Researcher: A tryptophan stands out on a largely hydrophobic helix of our target, a bacterial UDP-N-acetylglucosamine--LPS N-acetylglucosamine transferase.

The target sequence is: MSRPTDQSRRPARVLAVSSGGGHWIELMRLVPAFEGCRVTYVTVEPSYRSQVPGSRFRLVVDATRWNKFRLGVMLLQMIWVLVRERPQVVISTGAAPGYFALRLGKLLGARTIWVDSIANIDELSSSGQRIGKYADLWLTQWEHLAKPNGPVYRGGVL

The starting minibinder, 66 residues long, is: MEEEVIKLFLALVELFYKIAKKSGSAKDFIAMMLQALEKLPGMPKEVIEYLKELAERVKKEEEKKQ

Co-folded model of the target and the binder:
């Protein structure tokens, strides 16, 4: 039985990034959407590795915008990961690691997807509000937060 | 290709070191960079050795202040 050419079967390279806690839980809810892709997960908690066996896993320091030095270290780690993995798509459910992964990823030619947290009922997260220029797909989990020139609602995906 | 990436990354490390030095936080920043970067797969030994060199430079500078 003959098969199609192998070129049509090369997996898309995805970088899936989140901070810890609820953002990681939300990222894991998207895992079915990554089927058939080569996924590299980037996060702040080493114990999460066991939740994504068989996928590539990279650890960055847990940084917020409040700690300039931890943020600097995390940015260096993220640049290295992006240069080595060369993802075609960068997707994140939040927070600072995701924000900077999208910005740096877009600069390096990746398509970028932001999925703002379901917890942000009244308004987008701080990072979600600022990411619009750098998100090729800018998603909210709440229809009332969608705007014509802003985030879009594509159903509750988290 | 590999050599060019290493050179770029060394330049970025030096830049961040200079920024941290101006703010008076170079010691802690270098230690944090070393711990974090050596854990990344494929991190060139040249980058790790440079960070160790920077750590010694800062240590010597602190000894001069005593």

How do they meet?

Modeller: Every structure and binding outcome here is predicted by computation, and none is measured. The binder's first two helices and the following loop cover the target helix from Phe69 past that tryptophan, Trp80, to Arg84.

Researcher: What happens with Ser25Gly and Pro41Leu in the binder?

Modeller: The design ranks far lower than the start. Ser25 in helix 2 originally touches target Phe69, and Pro41 in the loop touches target Arg58. The variant has no reliable placement. Both substitutions could loosen the backbone, but their effects cannot be separated.

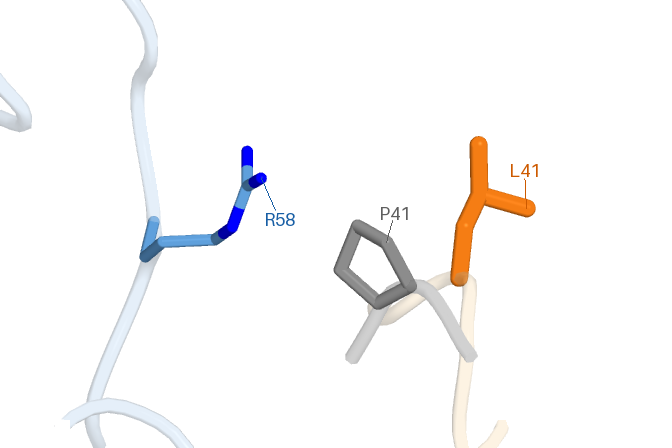
Pro41Leu is overlaid on the earlier pose beside target Arg58, with the old side chain gray, the new orange and the target blue. Here and below, any dashes link polar atoms that lie close in one sampled model; the discussion ignores those that don't recur across predictions.

Researcher: And Leu37Lys with Met43Phe?

Modeller: Computed binding drops sharply, leaving no dependable pose. In the start, Leu37 in helix 2 meets target Gln77 and Met43 in the loop meets target Trp80. A charge or a rigid ring may fit poorly there.

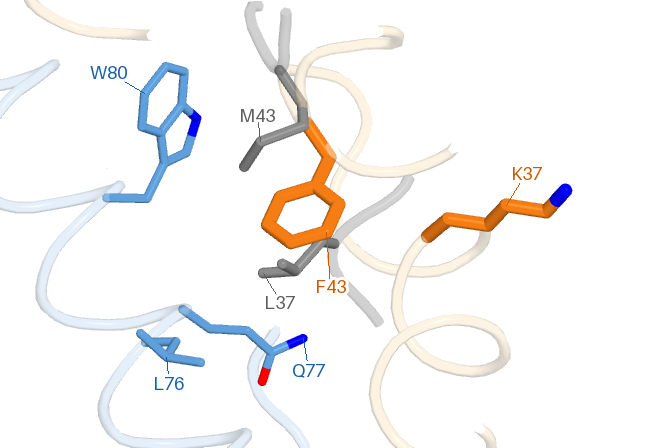
Leu37Lys and Met43Phe appear with target Leu76, Gln77 and Trp80.

Researcher: What about Met32Tyr alone?

Modeller: It underperforms badly in silico. Met32 in helix 2 lies against target Arg70 and Val73, and with tyrosine the binder's placement becomes uncertain. The ring probably cannot follow that surface as a flexible chain does.

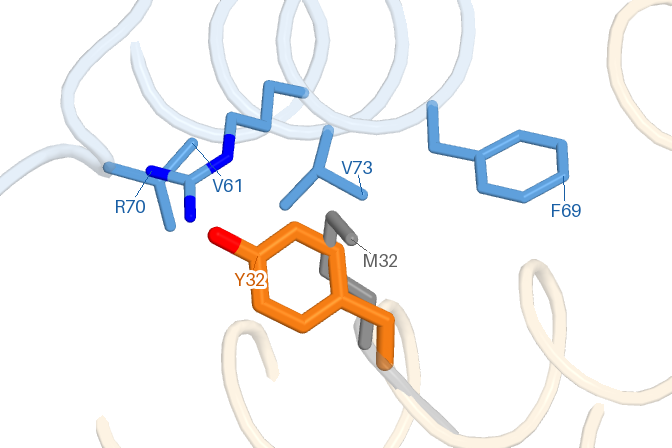
Met32Tyr is shown with target Val61, Phe69, Arg70 and Val73.

Researcher: How do Phe16Met and Met33Leu fare?

Modeller: The modelled interaction gets stronger, and this design becomes the current lead. Position 16 in helix 1 keeps target Leu76 but loses Gly72, while position 33 in helix 2 now touches target Val73 as well as Leu76. Binder Leu12 and Leu40 gain contacts, and Val5 loses its own. Leucine may fill the hydrophobic gap better, though this pair cannot establish that.

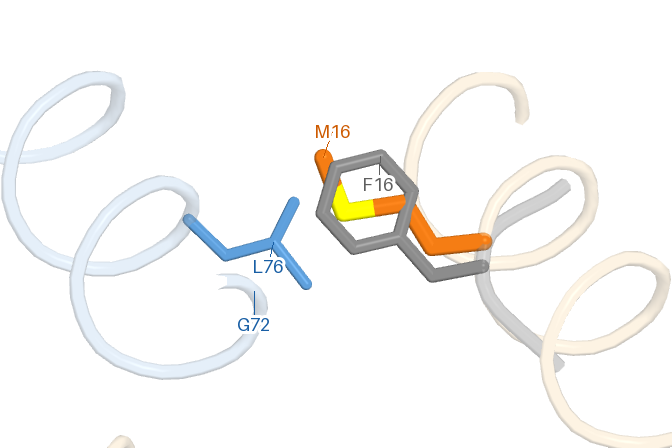
Phe16Met is shown with target Gly72 and Leu76.

Researcher: What do Phe9Asn and Ala20Lys do?

Modeller: They give what is expected to be a much weaker binder, with no settled pose. In helix 1 of the current lead, Phe9 covers target Leu76, Ile79 and Trp80, while Ala20 grazes target Phe69. Polar replacements plausibly suit neither greasy patch.

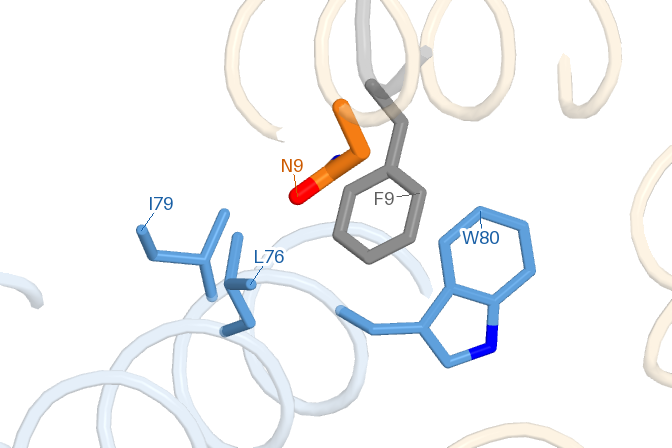
Phe9Asn is overlaid on the earlier pose with target Leu76, Ile79 and Trp80.

Researcher: And Leu40Tyr with Lys60Glu?

Modeller: That design ranks far lower. Loop residue Leu40 touches target Arg58, Gln77, Trp80 and Val81; tyrosine trades the Arg58 contact for a hydrogen bond to the backbone of target Leu59. Binder Leu12, Phe29 and Ala36 lose contacts, suggesting that the ring shifts the helices. Binder position 60, in helix 3, makes no lasting target contact either way, but could still matter.

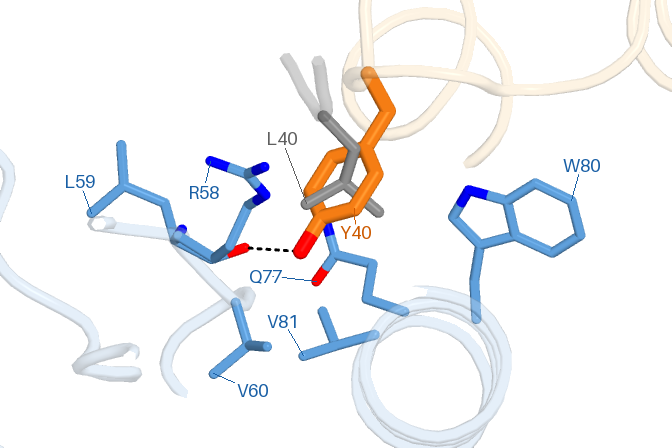
Leu40Tyr appears with target Arg58, Leu59, Gln77, Trp80 and Val81.

Researcher: What comes of Phe29Asn and Leu40Trp?

Modeller: The modelled interaction gets far weaker, and the binder cannot be placed reliably. Phe29 in helix 2 had covered target Phe69 and Val73. Asparagine removes that hydrophobic cover, while tryptophan may crowd the loop near target Trp80.

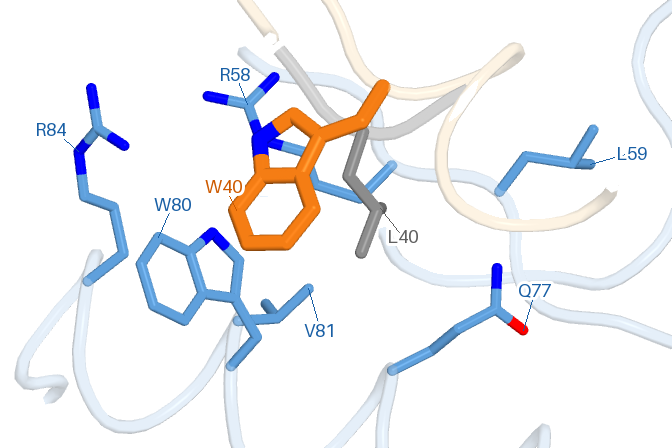
Leu40Trp is overlaid on the earlier pose near target Arg58, Gln77, Trp80 and Val81.

Researcher: How about Ser25Gln and Leu33Val?

Modeller: Computed binding goes down. Gln25 still touches target Phe69, but Val33 keeps only target Val73, perhaps being too short to reach Leu76. Binder Leu12 and Leu40 also lose contacts.

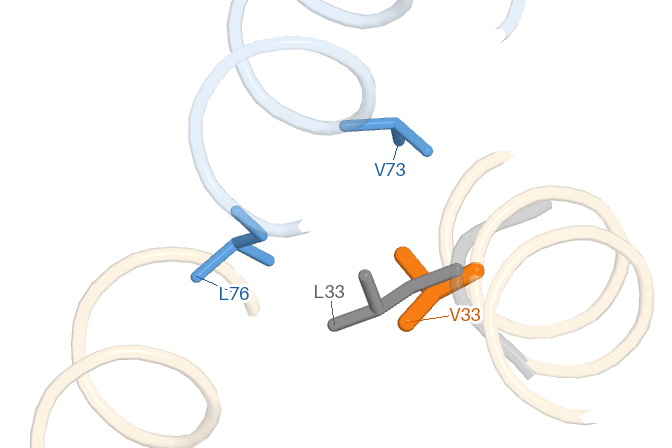
Leu33Val is shown with target Val73 and Leu76.

Researcher: And Pro41Lys by itself?

Modeller: It ranks far below the current lead. Proline rests against target Arg58, whereas lysine only brushes Arg58 and Trp80, and binder Leu12 loses target Leu76. Lost loop rigidity or repulsion from the arginine could explain it.

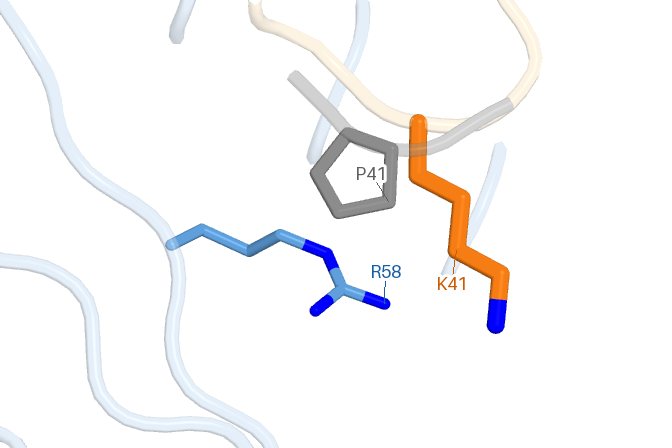
Pro41Lys is shown beside target Arg58.

Researcher: What about Phe9Glu with Phe29Ile?

Modeller: The pair heavily underperforms in silico, without a trustworthy pose. It removes the rings facing target Trp80 and Phe69, and burying glutamate against hydrocarbon is probably costly.

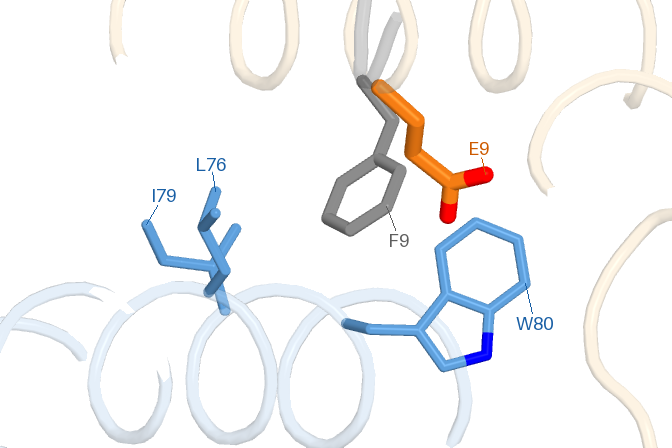
Phe9Glu is overlaid on the earlier pose with target Leu76, Ile79 and Trp80.

Researcher: And Met1Gln with Phe9Leu?

Modeller: Computed binding falls steeply. At the binder's N-terminus, Gln1 gives up methionine's contacts with target Trp80 and Arg84. Leu9 keeps target Trp80 but loses Leu76 and Ile79, so hydrophobicity without reach may be insufficient. A new backbone hydrogen bond between binder Pro41 and target Trp80 does not compensate.

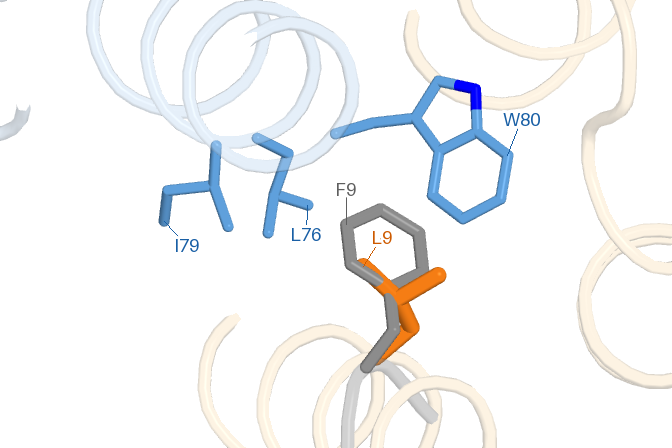
Phe9Leu appears with target Leu76, Ile79 and Trp80.

Researcher: What does Met1Tyr with Phe9Glu give?

Modeller: This is expected to be a far weaker binder, and its placement is unresolved. Both original residues touch target Trp80. The charge at position 9 is again a suspect, though it is not isolated.

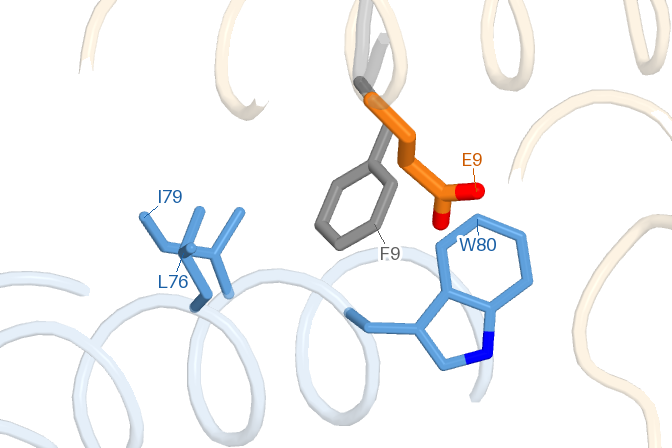
Phe9Glu is superimposed on the earlier pose beside target Leu76, Ile79 and Trp80.

Researcher: How do Ser25Leu and Leu33Trp fare?

Modeller: They rank far lower, with no convincing pose. Tryptophan may overfill the space where Leu33 meets target Val73 and Leu76, although Leu25, replacing the serine beside target Phe69, could contribute.

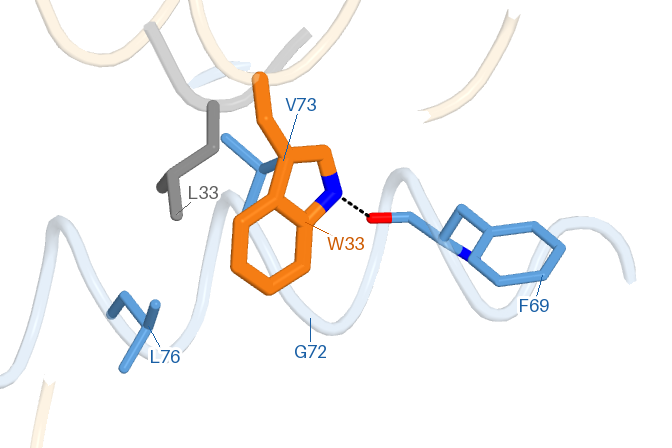
Leu33Trp appears with target Phe69, Gly72, Val73 and Leu76.

Researcher: What about the reversion Met16Phe?

Modeller: It outperforms in silico and becomes the current lead. The ring keeps target Leu76 and regains Gly72, whose lack of a side chain probably leaves room for it. Only Met33Leu now differs from the start, so that substitution accounts for the earlier gain.

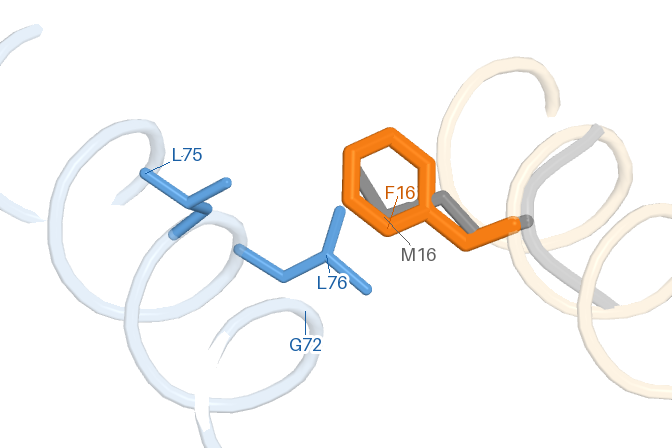
Met16Phe is shown with target Gly72, Leu75 and Leu76.

Researcher: And Phe9Leu with Leu40Ile?

Modeller: The modelled interaction gets much weaker, and no clear pose emerges. Phe9 had spanned target Leu76 and Trp80, and Leu40 had reached target Arg58, Gln77, Trp80 and Val81. Both replacements are hydrophobic, which points to shape as the problem.

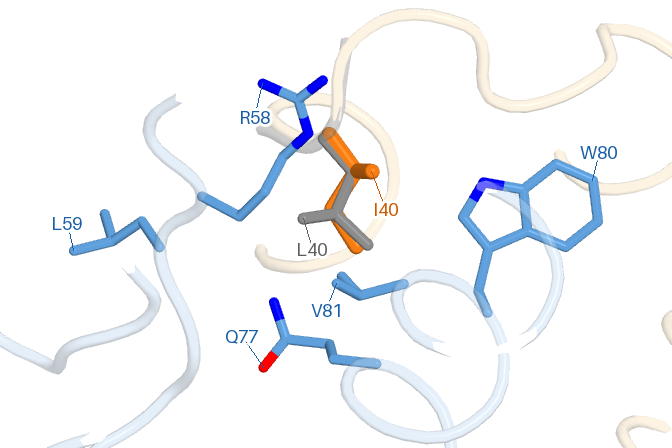
Leu40Ile is overlaid on the earlier pose near target Arg58, Gln77, Trp80 and Val81.

Researcher: What happens with Ser25Asp and Leu40Met?

Modeller: Computed binding goes up, making this the current lead. Asp25 still touches target Phe69, which binder Met32 now reaches too. Yet Met40 keeps only target Gln77, while binder Ala36 loses its hydrogen bond to Gln77 and Leu37 draws away from it. The contacts do not readily explain the gain. Aspartate might stabilize the beginning of helix 2, but neither substitution can take sole credit.

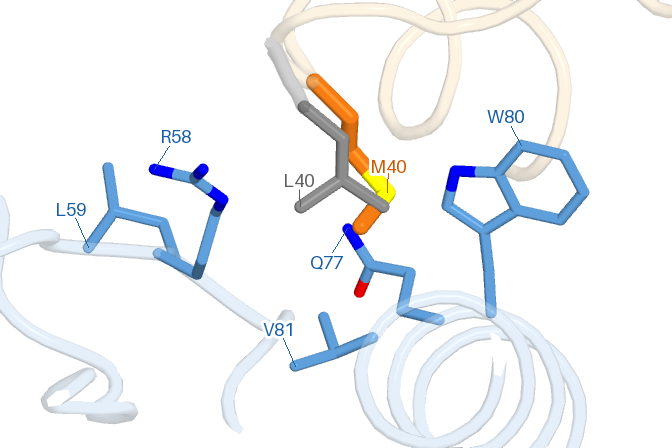
Leu40Met appears with target Arg58, Gln77, Trp80 and Val81.

Researcher: And Ala36Leu?

Modeller: It ranks far lower. This helix 2 alanine sits against target Gln77; leucine meets target Val61 and Val73 instead, and binder Val13 loses target Leu76. The extra bulk probably disturbs a close fit.

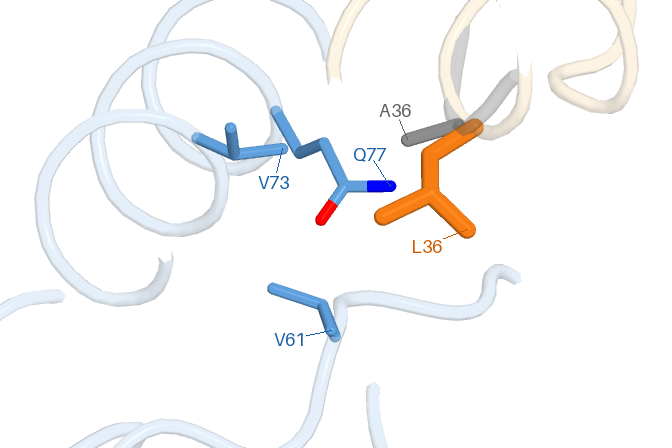
Ala36Leu is shown with target Val61, Val73 and Gln77.

Researcher: What about Ala36Gly with Leu37Phe?

Modeller: That design strongly underperforms in silico. Gly36 hardly reaches target Gln77, and binder Met32 loses target Phe69. Phe37 meets target Leu76, Gln77 and Trp80, where leucine only skimmed Gln77, so added contact is no guarantee. Glycine may destabilize the helix, or the ring may displace it.

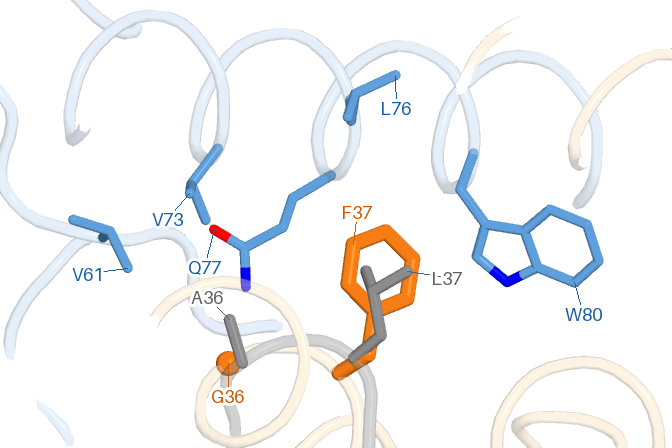
Ala36Gly and Leu37Phe appear with target Val73, Leu76, Gln77 and Trp80.

Researcher: How does Met32Glu fare?

Modeller: Computed binding is essentially unchanged, so the current lead stays. Glutamate preserves the contacts with target Phe69, Arg70 and Val73 and adds a salt bridge to Arg70. The cost of taking its charge out of water may cancel that benefit.

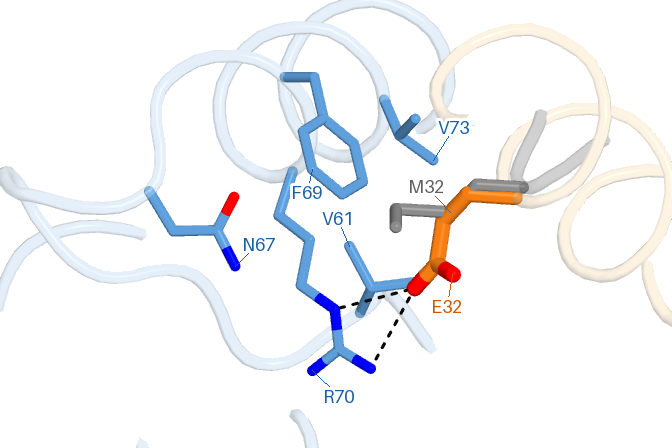
Met32Glu is shown with target Phe69, Arg70 and Val73.

Researcher: Which design comes out best overall?

Modeller: The one carrying Ser25Asp, Met33Leu and Leu40Met, which ranks far higher than the start and has a confidently predicted interface.

Its sequence is: MEEEVIKLFLALVELFYKIAKKSGDAKDFIAMLLQALEKMPGMPKEVIEYLKELAERVKKEEEKKQ

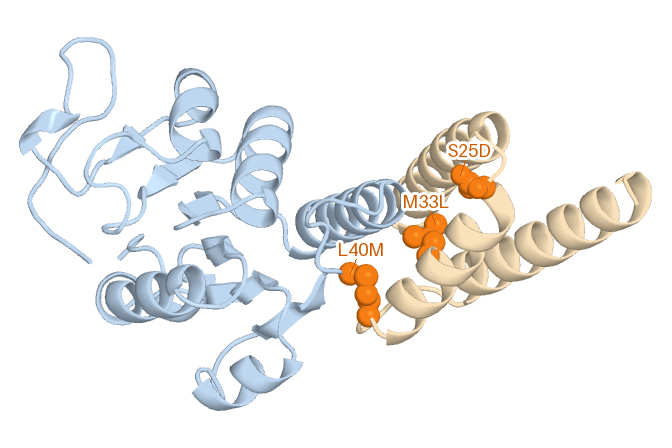
The whole complex shows the target in pale blue and the binder in pale orange, with Ser25Asp, Met33Leu and Leu40Met as orange spheres.

Researcher: So what does this target want from a binder?

Modeller: The predictions favor a closely fitted hydrophobic face along target Phe69, Gly72, Val73, Leu76 and Trp80. In the binder, the clearest preferences are phenylalanine at 16, leucine at 33, a small alanine at 36 and proline at 41. Phe9 and Phe29 also look worth keeping, though that evidence comes from paired substitutions, and Asp25 and Met40 are favored together. Position 32 accepts flexible methionine or glutamate. Binder Met43 and Pro44 cover target Trp80, while binder Glu2 pairs with target Arg84.

The predictions argue against tyrosine at 32, leucine at 36 and lysine at 41. Less directly, they disfavor polar or smaller residues at 9 and 29, and bulky aromatic rings at 33, 37 and 40.